Interviewer: The target is an actinomycete protein N-acetyltransferase of the RimJ/RimL family: MEGKHVRLEPLSLDHAQELFEVTRDPDIWTWLLSSQPSTVDDMRAWVSEAIGSREAFAQIEVATGRVVGTTSFYEVVPEHRRLVIGYTIVGSAWHGTAINPEAKLLLLSEAFDVRGALRVGWYTDAANARSQRAIEKLGASKDGVLRANVTRPDGTQRDTVVYSMVPSEWPAARERLTSRVSRDPSR

The starting design is a 68-residue minibinder: MSEEEREFWEYLYERTQSSWRRYLFEEILESGEDIEEVLKGENPEAVKILREQLPNMYKAFLFWRARR

The predicted pose of the binder on its target:
């Protein structure tokens, strides 16, 4: 999957070095269900688990060929034509650029236009207001809150907000994302 | 199937976040059949995606096993 600013390719162990380097800001890891890797070898272990458990992608900046993050499809259920987008990490240097909105445009185009998904889901921490606003800005609907759904790495319980998008909502979301990519210069 | 092949499918079975893939890997482990036999009649697009990922999944398994 390739856009103007970002390309998505299957995550591999070869991406681990660069992914480690661009994800050193601990705030990147605040809302993830795993701890920040401390070494490149720990990042390789993280990448290995991603590859074994889900459809993980490397996010590659087109202009430089550089690994700038990762994102995934998971809970992929072909018989019900649904999947979830998540495990999204973008290096702090690329926050506020076209990388995130274009990655979403590519993922949602793959889900709705290529795979014929009937539902795309998101889960996010009920305490993560930024993530909730970002998902709502896509035009996704809030389906509800799963109380005490998972244990965070620090041992506290997380309430999980559930979002979804269905095919009738995709054309409007595509227009919004296309406009954001056009207005959001990568620097 | 070989012991290494069985361990590979167990690795994927234990980790997958896809109910369809979990069922598939369980069927491979229970039947001992070649993956191509188990994939017959499955969604063609889902099969294509899984086949494209298998080499990378195998590399991830080898990394995991070596570190274990």
């Amino acid at each position: 999957m390739e856009g103007k600013h970002v390309r998505l390719e299957p995550l591999s162990l070869d991406h681990a070095q660069e992914l480690f380097e661009v994800t050193r800001d601990p705030d990147i890891w605040t809302w993830l269900l795993s701890s920040q890797p401390s070494t490149v070898d720990d990042m390789r272990a993280w990448v290995s688990e991603a590859i074994g458990s889900r459809e993980a992608f490397a996010q590659i900046e087109v202009a430089t060929g550089r690994v700038v993050g990762t994102t995934s499809f998971y809970e992929v259920v072909p018989e019900h034509r649904r999947l979830v987008i998540g495990y999204t990490i973008v290096g702090s240097a690329w926050h506020g650029t076209a990388i995130n909105p274009e990655a979403k445009l590519l993922l949602l185009s793959e889900a709705f236009d290529v795979r014929g998904a009937l539902r795309v889901g998101w889960y996010t921490d009920a305490a993560n207001a930024r993530s909730q606003r970002a998902i709502e800005k896509l035009g996704a609907s809030k389906d509800g809150v799963l109380r005490a759904n998972v244990t965070r790495p620090d041992g506290t319980q997380r309430d999980t907000v559930v979002y979804s998008m269905v095919p009738s909502e995709w054309p409007a979301a595509r227009e919004r994302l296309t406009s954001r990519v056009s207005r959001d210069p990568s620097r | 199937m070989s012991e290494e092949e069985r361990e590979f499918w167990e690795y994927l079975y234990e980790r997958t976040q896809s109910s369809w893939r979990r069922y598939l890997f369980e069927e491979i482990l229970e039947s001992g059949e070649d993956i191509e036999e188990v994939l017959k009649g499955e969604n063609p697009e889902a099969v294509k995606i899984l086949r494209e990922q298998l080499p990378n999944m195998y590399k991830a398994f080898l990394f995991w096993r070596a570190r274990r």

Where do they meet?

Designer: The binder's fourth helix lies along the target's Asp41 to Ser53 helix, while its first helix and the following loop reach target Ser53 and Glu75 to Pro78. All structures and binding effects here are computed, not measured.

Interviewer: Each trial mutates the best binder so far, the reference. We begin with L12A and K59L, where Leu12 grazes target Gly52 and Lys59 grazes target Leu13. Predicted gain, loss or no change?

Designer: A large loss, with no reliable placement on the target. Such light contacts don't explain it, and neither mutation can be singled out.

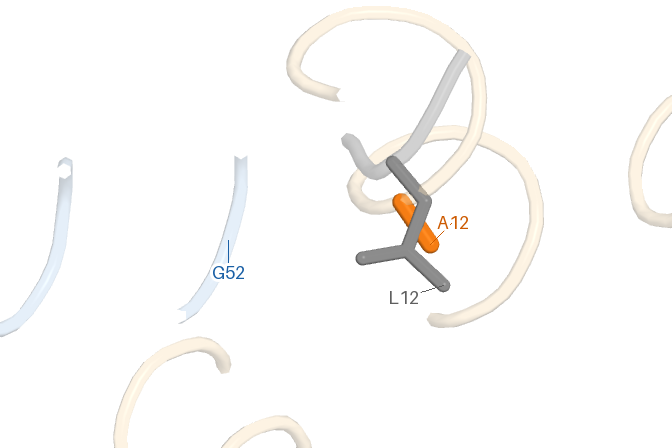
L12A beside target Gly52, with the old side chain gray, the new one orange and target residues blue. In every panel, a dashed line is a polar contact in that particular model; a bond that most other predictions lack is treated as absent in the text.

Interviewer: Arg15 forms a salt bridge with target Glu49 and rests on target Ser53, while Asn43 brushes target Pro78. Is predicted binding better after R15H and N43H, or not?

Designer: Not. It's far worse, and the complex is uncertain. Histidine, shorter and mostly neutral, probably cannot keep the salt bridge, though N43H may contribute.

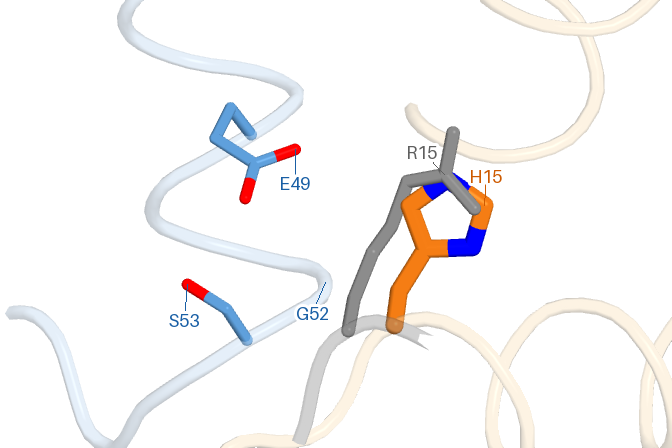
R15H with target Glu49, Gly52 and Ser53.

Interviewer: Gln53 only skims target Arg54 and Glu55. Is the Q53R variant predicted to bind more strongly or more weakly than the reference?

Designer: More strongly, so it becomes the reference. Arg53 packs against target Pro10 and Glu55 and hydrogen-bonds to the backbone of target Ala56. Its extra length seems to reach strands that glutamine hardly engages.

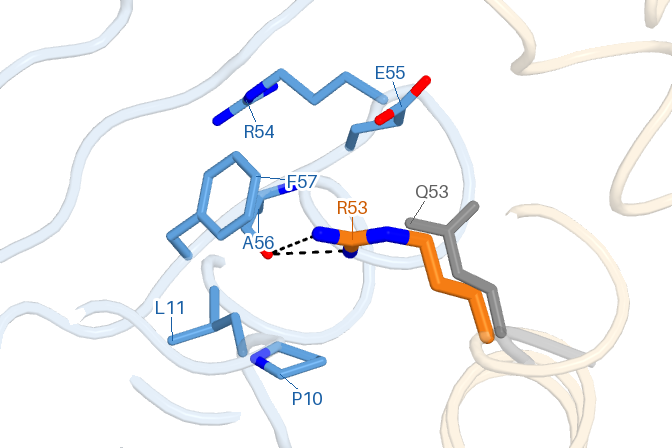
Q53R with target Pro10, Glu55 and Ala56.

Interviewer: Ala60 sits against target Ser48 and Ile51, its backbone hydrogen-bonded to that serine. Does A60Q weaken predicted binding?

Designer: Yes, greatly, and no dependable pose emerges. The helices probably approach too closely here to admit glutamine.

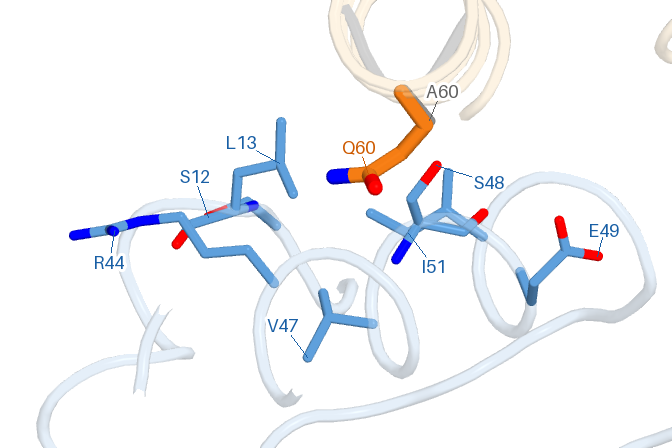
A60Q laid onto the earlier design's pose, with target Ser48 and Ile51.

Interviewer: Phe63 lies across target Leu13, Arg44, Ala45 and Ser48. What is the prediction for F63H: gain, loss or no change?

Designer: A loss. His63 keeps the other contacts but lets go of target Ser48. A smaller, more polar ring probably covers this patch less well.

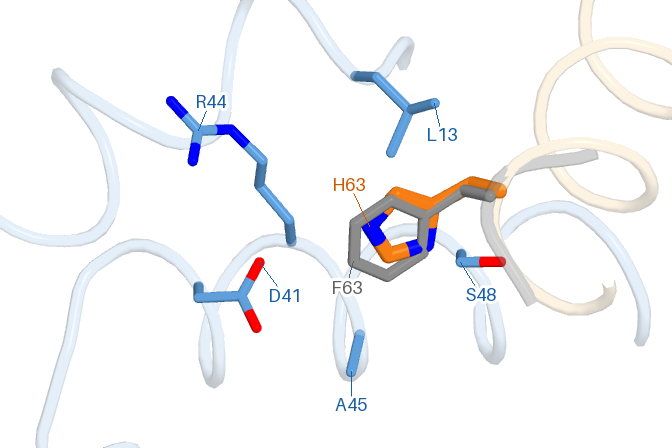
F63H with target Leu13, Arg44, Ala45 and Ser48.

Interviewer: Back to Arg53, which touches target Pro10, Glu55 and the Ala56 backbone. Is computed binding better after R53K?

Designer: No, much worse, with no trustworthy pose. Lysine keeps the charge, so the site likely favors arginine's reach and flat, hydrogen-bonding guanidinium group.

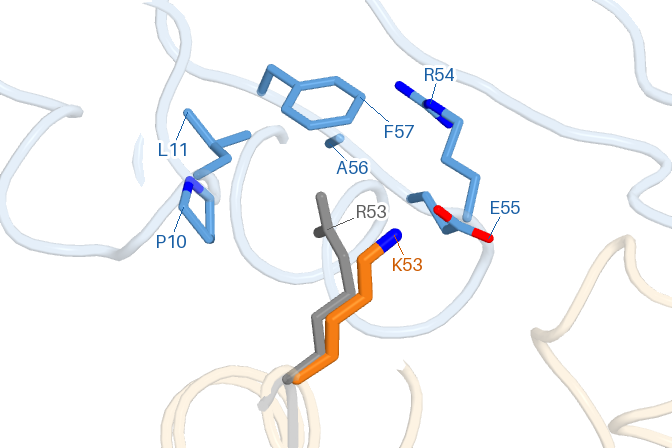
R53K laid onto the earlier design's pose, with target Pro10, Glu55 and Ala56.

Interviewer: Ser18 hydrogen-bonds to the backbone of target Val76, and Lys59 lightly touches target Leu13. With S18N and K59E, is this a stronger or weaker binder in the model?

Designer: Stronger, and both mutations carry forward. Asn18 packs against target Val76, while Glu59 remains peripheral. Binder Gln17 and Ser19 gain backbone-to-backbone hydrogen bonds with that valine, and Ser19 meets target Val77. Meanwhile Gln17 leaves target Tyr87, and binder Tyr11 loses one hydrogen bond to target Ser48. Better backbone pairing may explain the gain, but the mutations aren't separated.

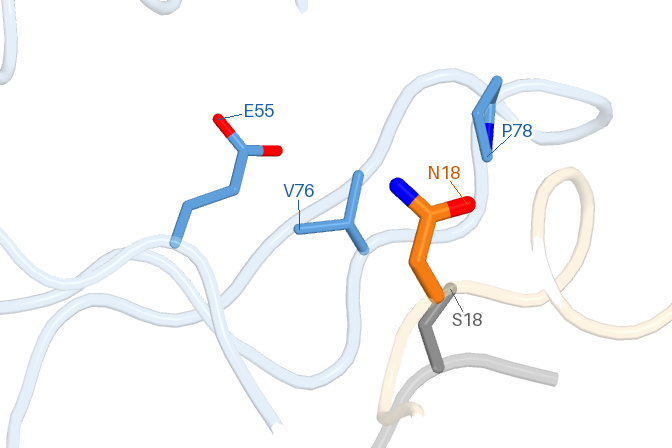
S18N with target Glu55, Val76 and Pro78.

Interviewer: Asn56 hydrogen-bonds to the backbone of target Leu11 and contacts target Ser12. Does N56D make the binder weaker, as predicted?

Designer: Yes, much weaker. Asp56 only grazes target Pro10, Leu11, Ser12 and Ile51. Aspartate has a similar shape but lacks the amide NH₂, which probably donates the lost hydrogen bond.

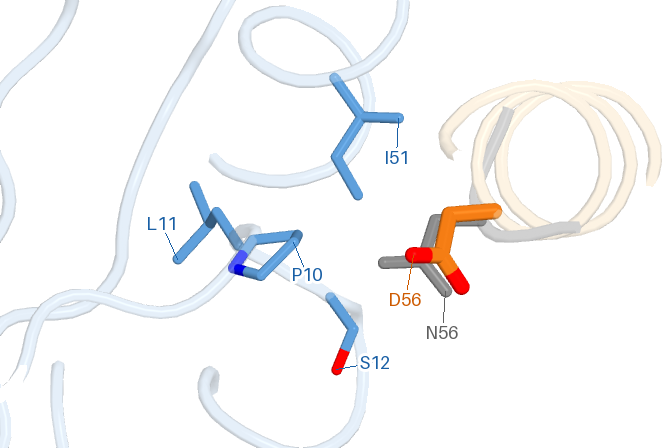
N56D with target Pro10, Leu11, Ser12 and Ile51.

Interviewer: Gln17 pairs its backbone with target Ser53, Glu75 and Val76, and packs against target Ser53 and Tyr74. Computed gain, loss or no change from Q17F?

Designer: A large loss. Phe17 adds packing with target Arg54 and Tyr87, but of its backbone bonds only the one to target Ser53 survives. Binder Ser19 also loses its pairing with target Val76. The bulky ring apparently displaces the loop.

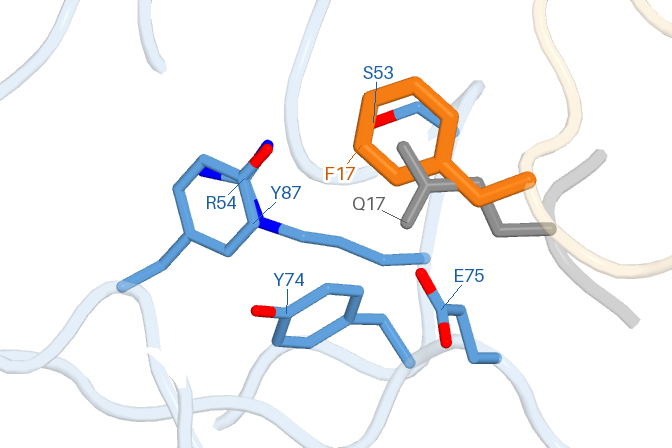
Q17F with target Ser53, Arg54, Tyr74, Glu75 and Tyr87.

Interviewer: Phe63 still covers target Leu13, Arg44, Ala45 and Ser48. Is binding expected to improve after F63R, or not?

Designer: Not. It's far worse, and the binder finds no convincing position. A flexible, charged side chain probably replaces the ring's packing poorly, especially beside target Arg44.

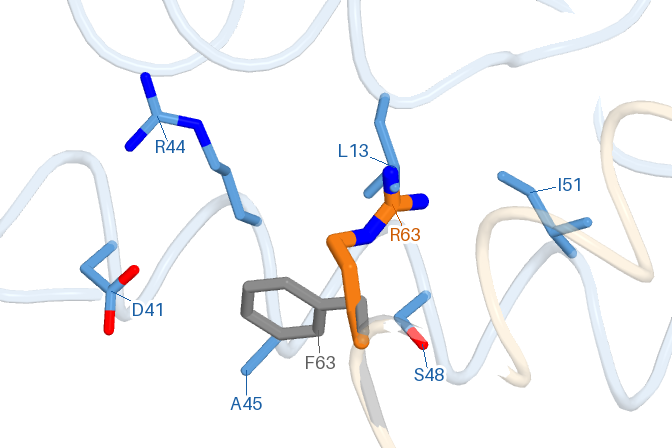
F63R laid onto the earlier design's pose, with target Leu13, Arg44, Ala45 and Ser48.

Interviewer: Now S19M with F63Q. Ser19 pairs with the target Val76 backbone, touches target Val77 and hydrogen-bonds to target Glu79, while Phe63 covers its usual patch. Stronger or weaker than the reference, by prediction?

Designer: Far weaker. Met19 merely brushes target Val76, and binder Gln17 loses its bond there too. Gln63 contacts target Leu13 and Arg44, hydrogen-bonding to the latter, but gives up Ala45 and Ser48. Either the disturbed loop or the missing ring could be responsible.

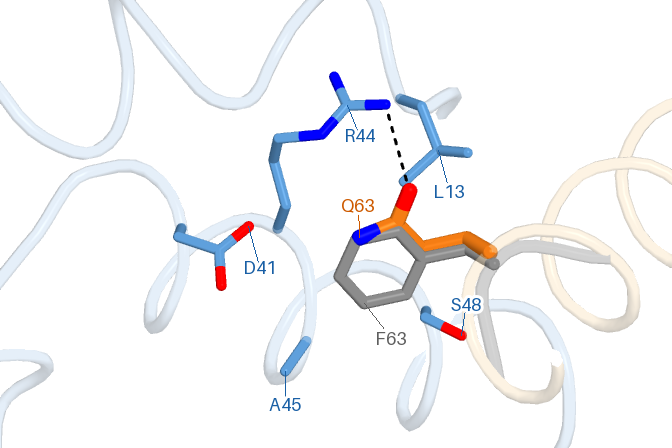
F63Q with target Leu13, Arg44, Ala45 and Ser48.

Interviewer: Arg67 forms salt bridges with target Asp41 and Asp42, bonds to the Asp41 backbone and rests on target Ala45, which Phe63 also covers. Do F63L and R67W together weaken modelled binding?

Designer: Yes, severely, leaving no credible pose. Tryptophan cannot form salt bridges, and leucine lacks phenylalanine's broad face. Either or both could matter.

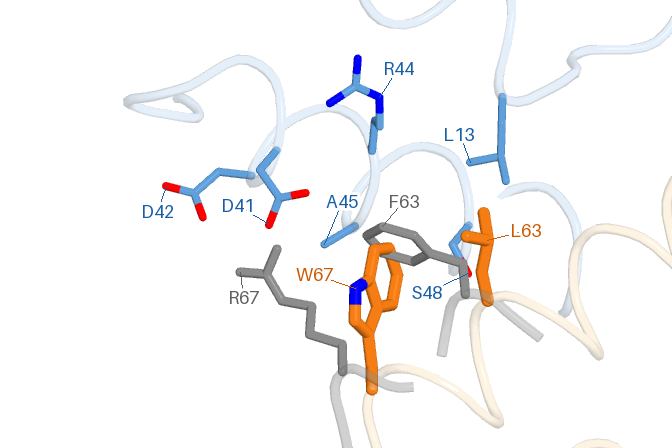
F63L and R67W laid onto the earlier design's pose, with target Leu13, Asp41, Asp42 and Arg44.

Interviewer: Tyr23 has no steady contact with the target, and Glu45 sits near the like charge of target Glu110. Predicted gain, loss or no change from Y23A and E45L?

Designer: A gain, and both join the reference. Leu45 packs against target Val114 and Arg115, while Ala23 makes no lasting contact. Binder Ile49 gains packing on target Arg115, and Ser19 slips off target Val77. Trading repulsion for nonpolar contact is a plausible reason, though Y23A could contribute.

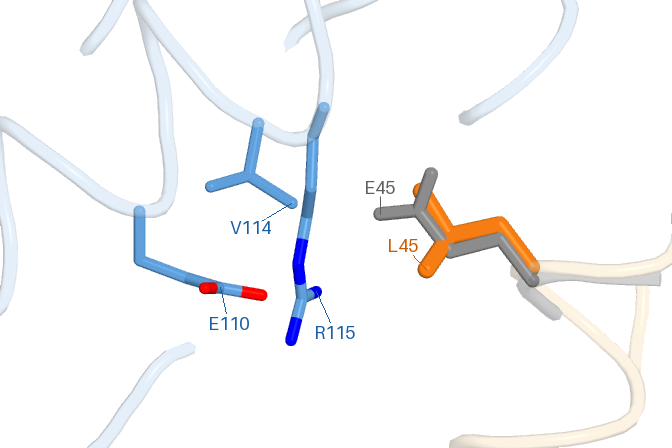
E45L with target Glu110, Val114 and Arg115.

Interviewer: Ser2 has no regular partner on the target. Is predicted binding better after S2T?

Designer: Not better; about unchanged, so the reference keeps serine. Thr2 has no partner either, consistent with a conservative change away from the interface.

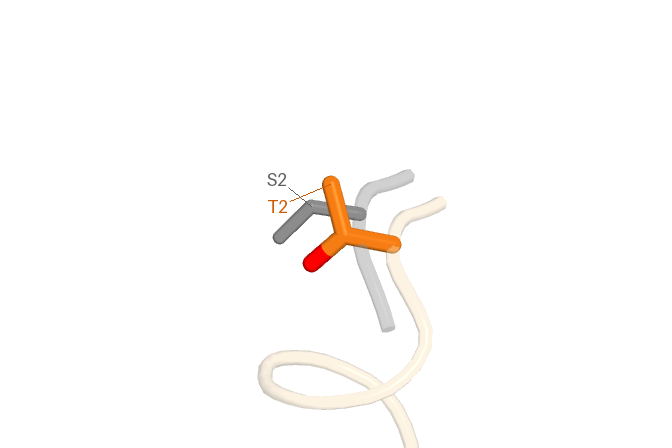
S2T, with no target residue close enough to be drawn.

Interviewer: Tyr11 hydrogen-bonds to the backbone of target Ser48 and lies against target Gly52. Is the Y11W variant a stronger or weaker predicted binder?

Designer: Stronger, and it is kept. Trp11 gives up the hydrogen bond but stays on target Gly52. Binder Arg15 gains contact with that glycine and Arg67 with target Ala45, while Leu45 loses target Val114. Glycine leaves the target's backbone exposed, which may suit a broader ring.

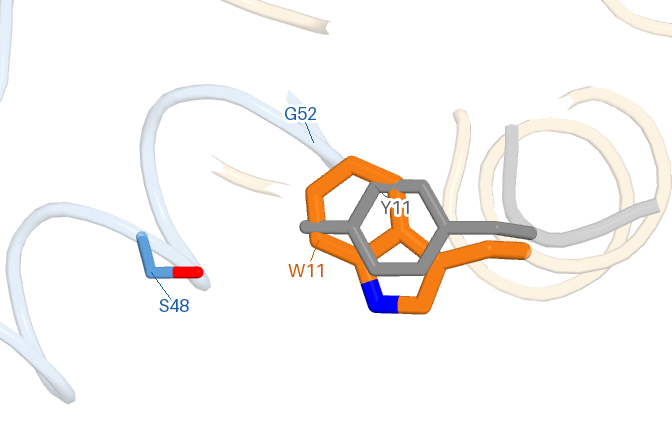
Y11W with target Ser48 and Gly52.

Interviewer: Which design comes out best overall?

Designer: The one carrying Y11W, S18N, Y23A, E45L, Q53R and K59E. It has a confidently modelled interface and is predicted to bind far better than the start: MSEEEREFWEWLYERTQNSWRRALFEEILESGEDIEEVLKGENPLAVKILRERLPNMYEAFLFWRARR

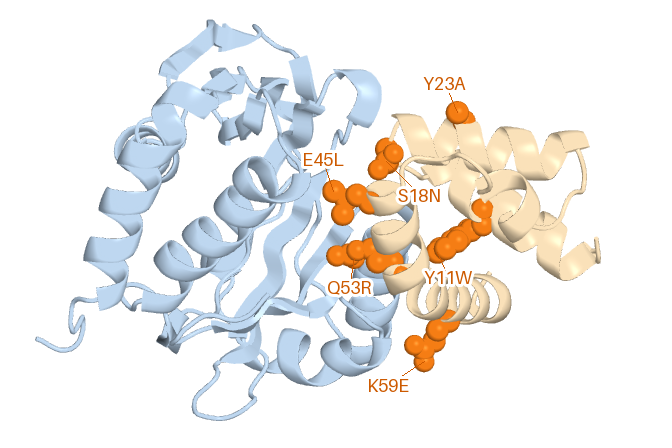
The final complex, with the target pale blue, the binder pale orange and side chains that differ from the start as orange spheres.

Interviewer: What does this target want from a binder?

Designer: On the fourth helix, the predictions favor arginine at 53 reaching the target's strands, asparagine at 56 bonding to the target Leu11 backbone, a small alanine at 60, and phenylalanine at 63. Elsewhere they favor tryptophan at 11 over target Gly52, and Gln17, Asn18 and Ser19 holding the binder's backbone against the target around Val76.

With less certainty, because these changed only alongside other mutations, they favor arginines at 15 and 67 facing the target's acidic residues, and leucine rather than glutamate at 45.

They argue against bulk at 17 or 60, against replacing the ring at 63, and against assuming that similar residues are interchangeable: lysine at 53 and aspartate at 56 both bring large predicted losses.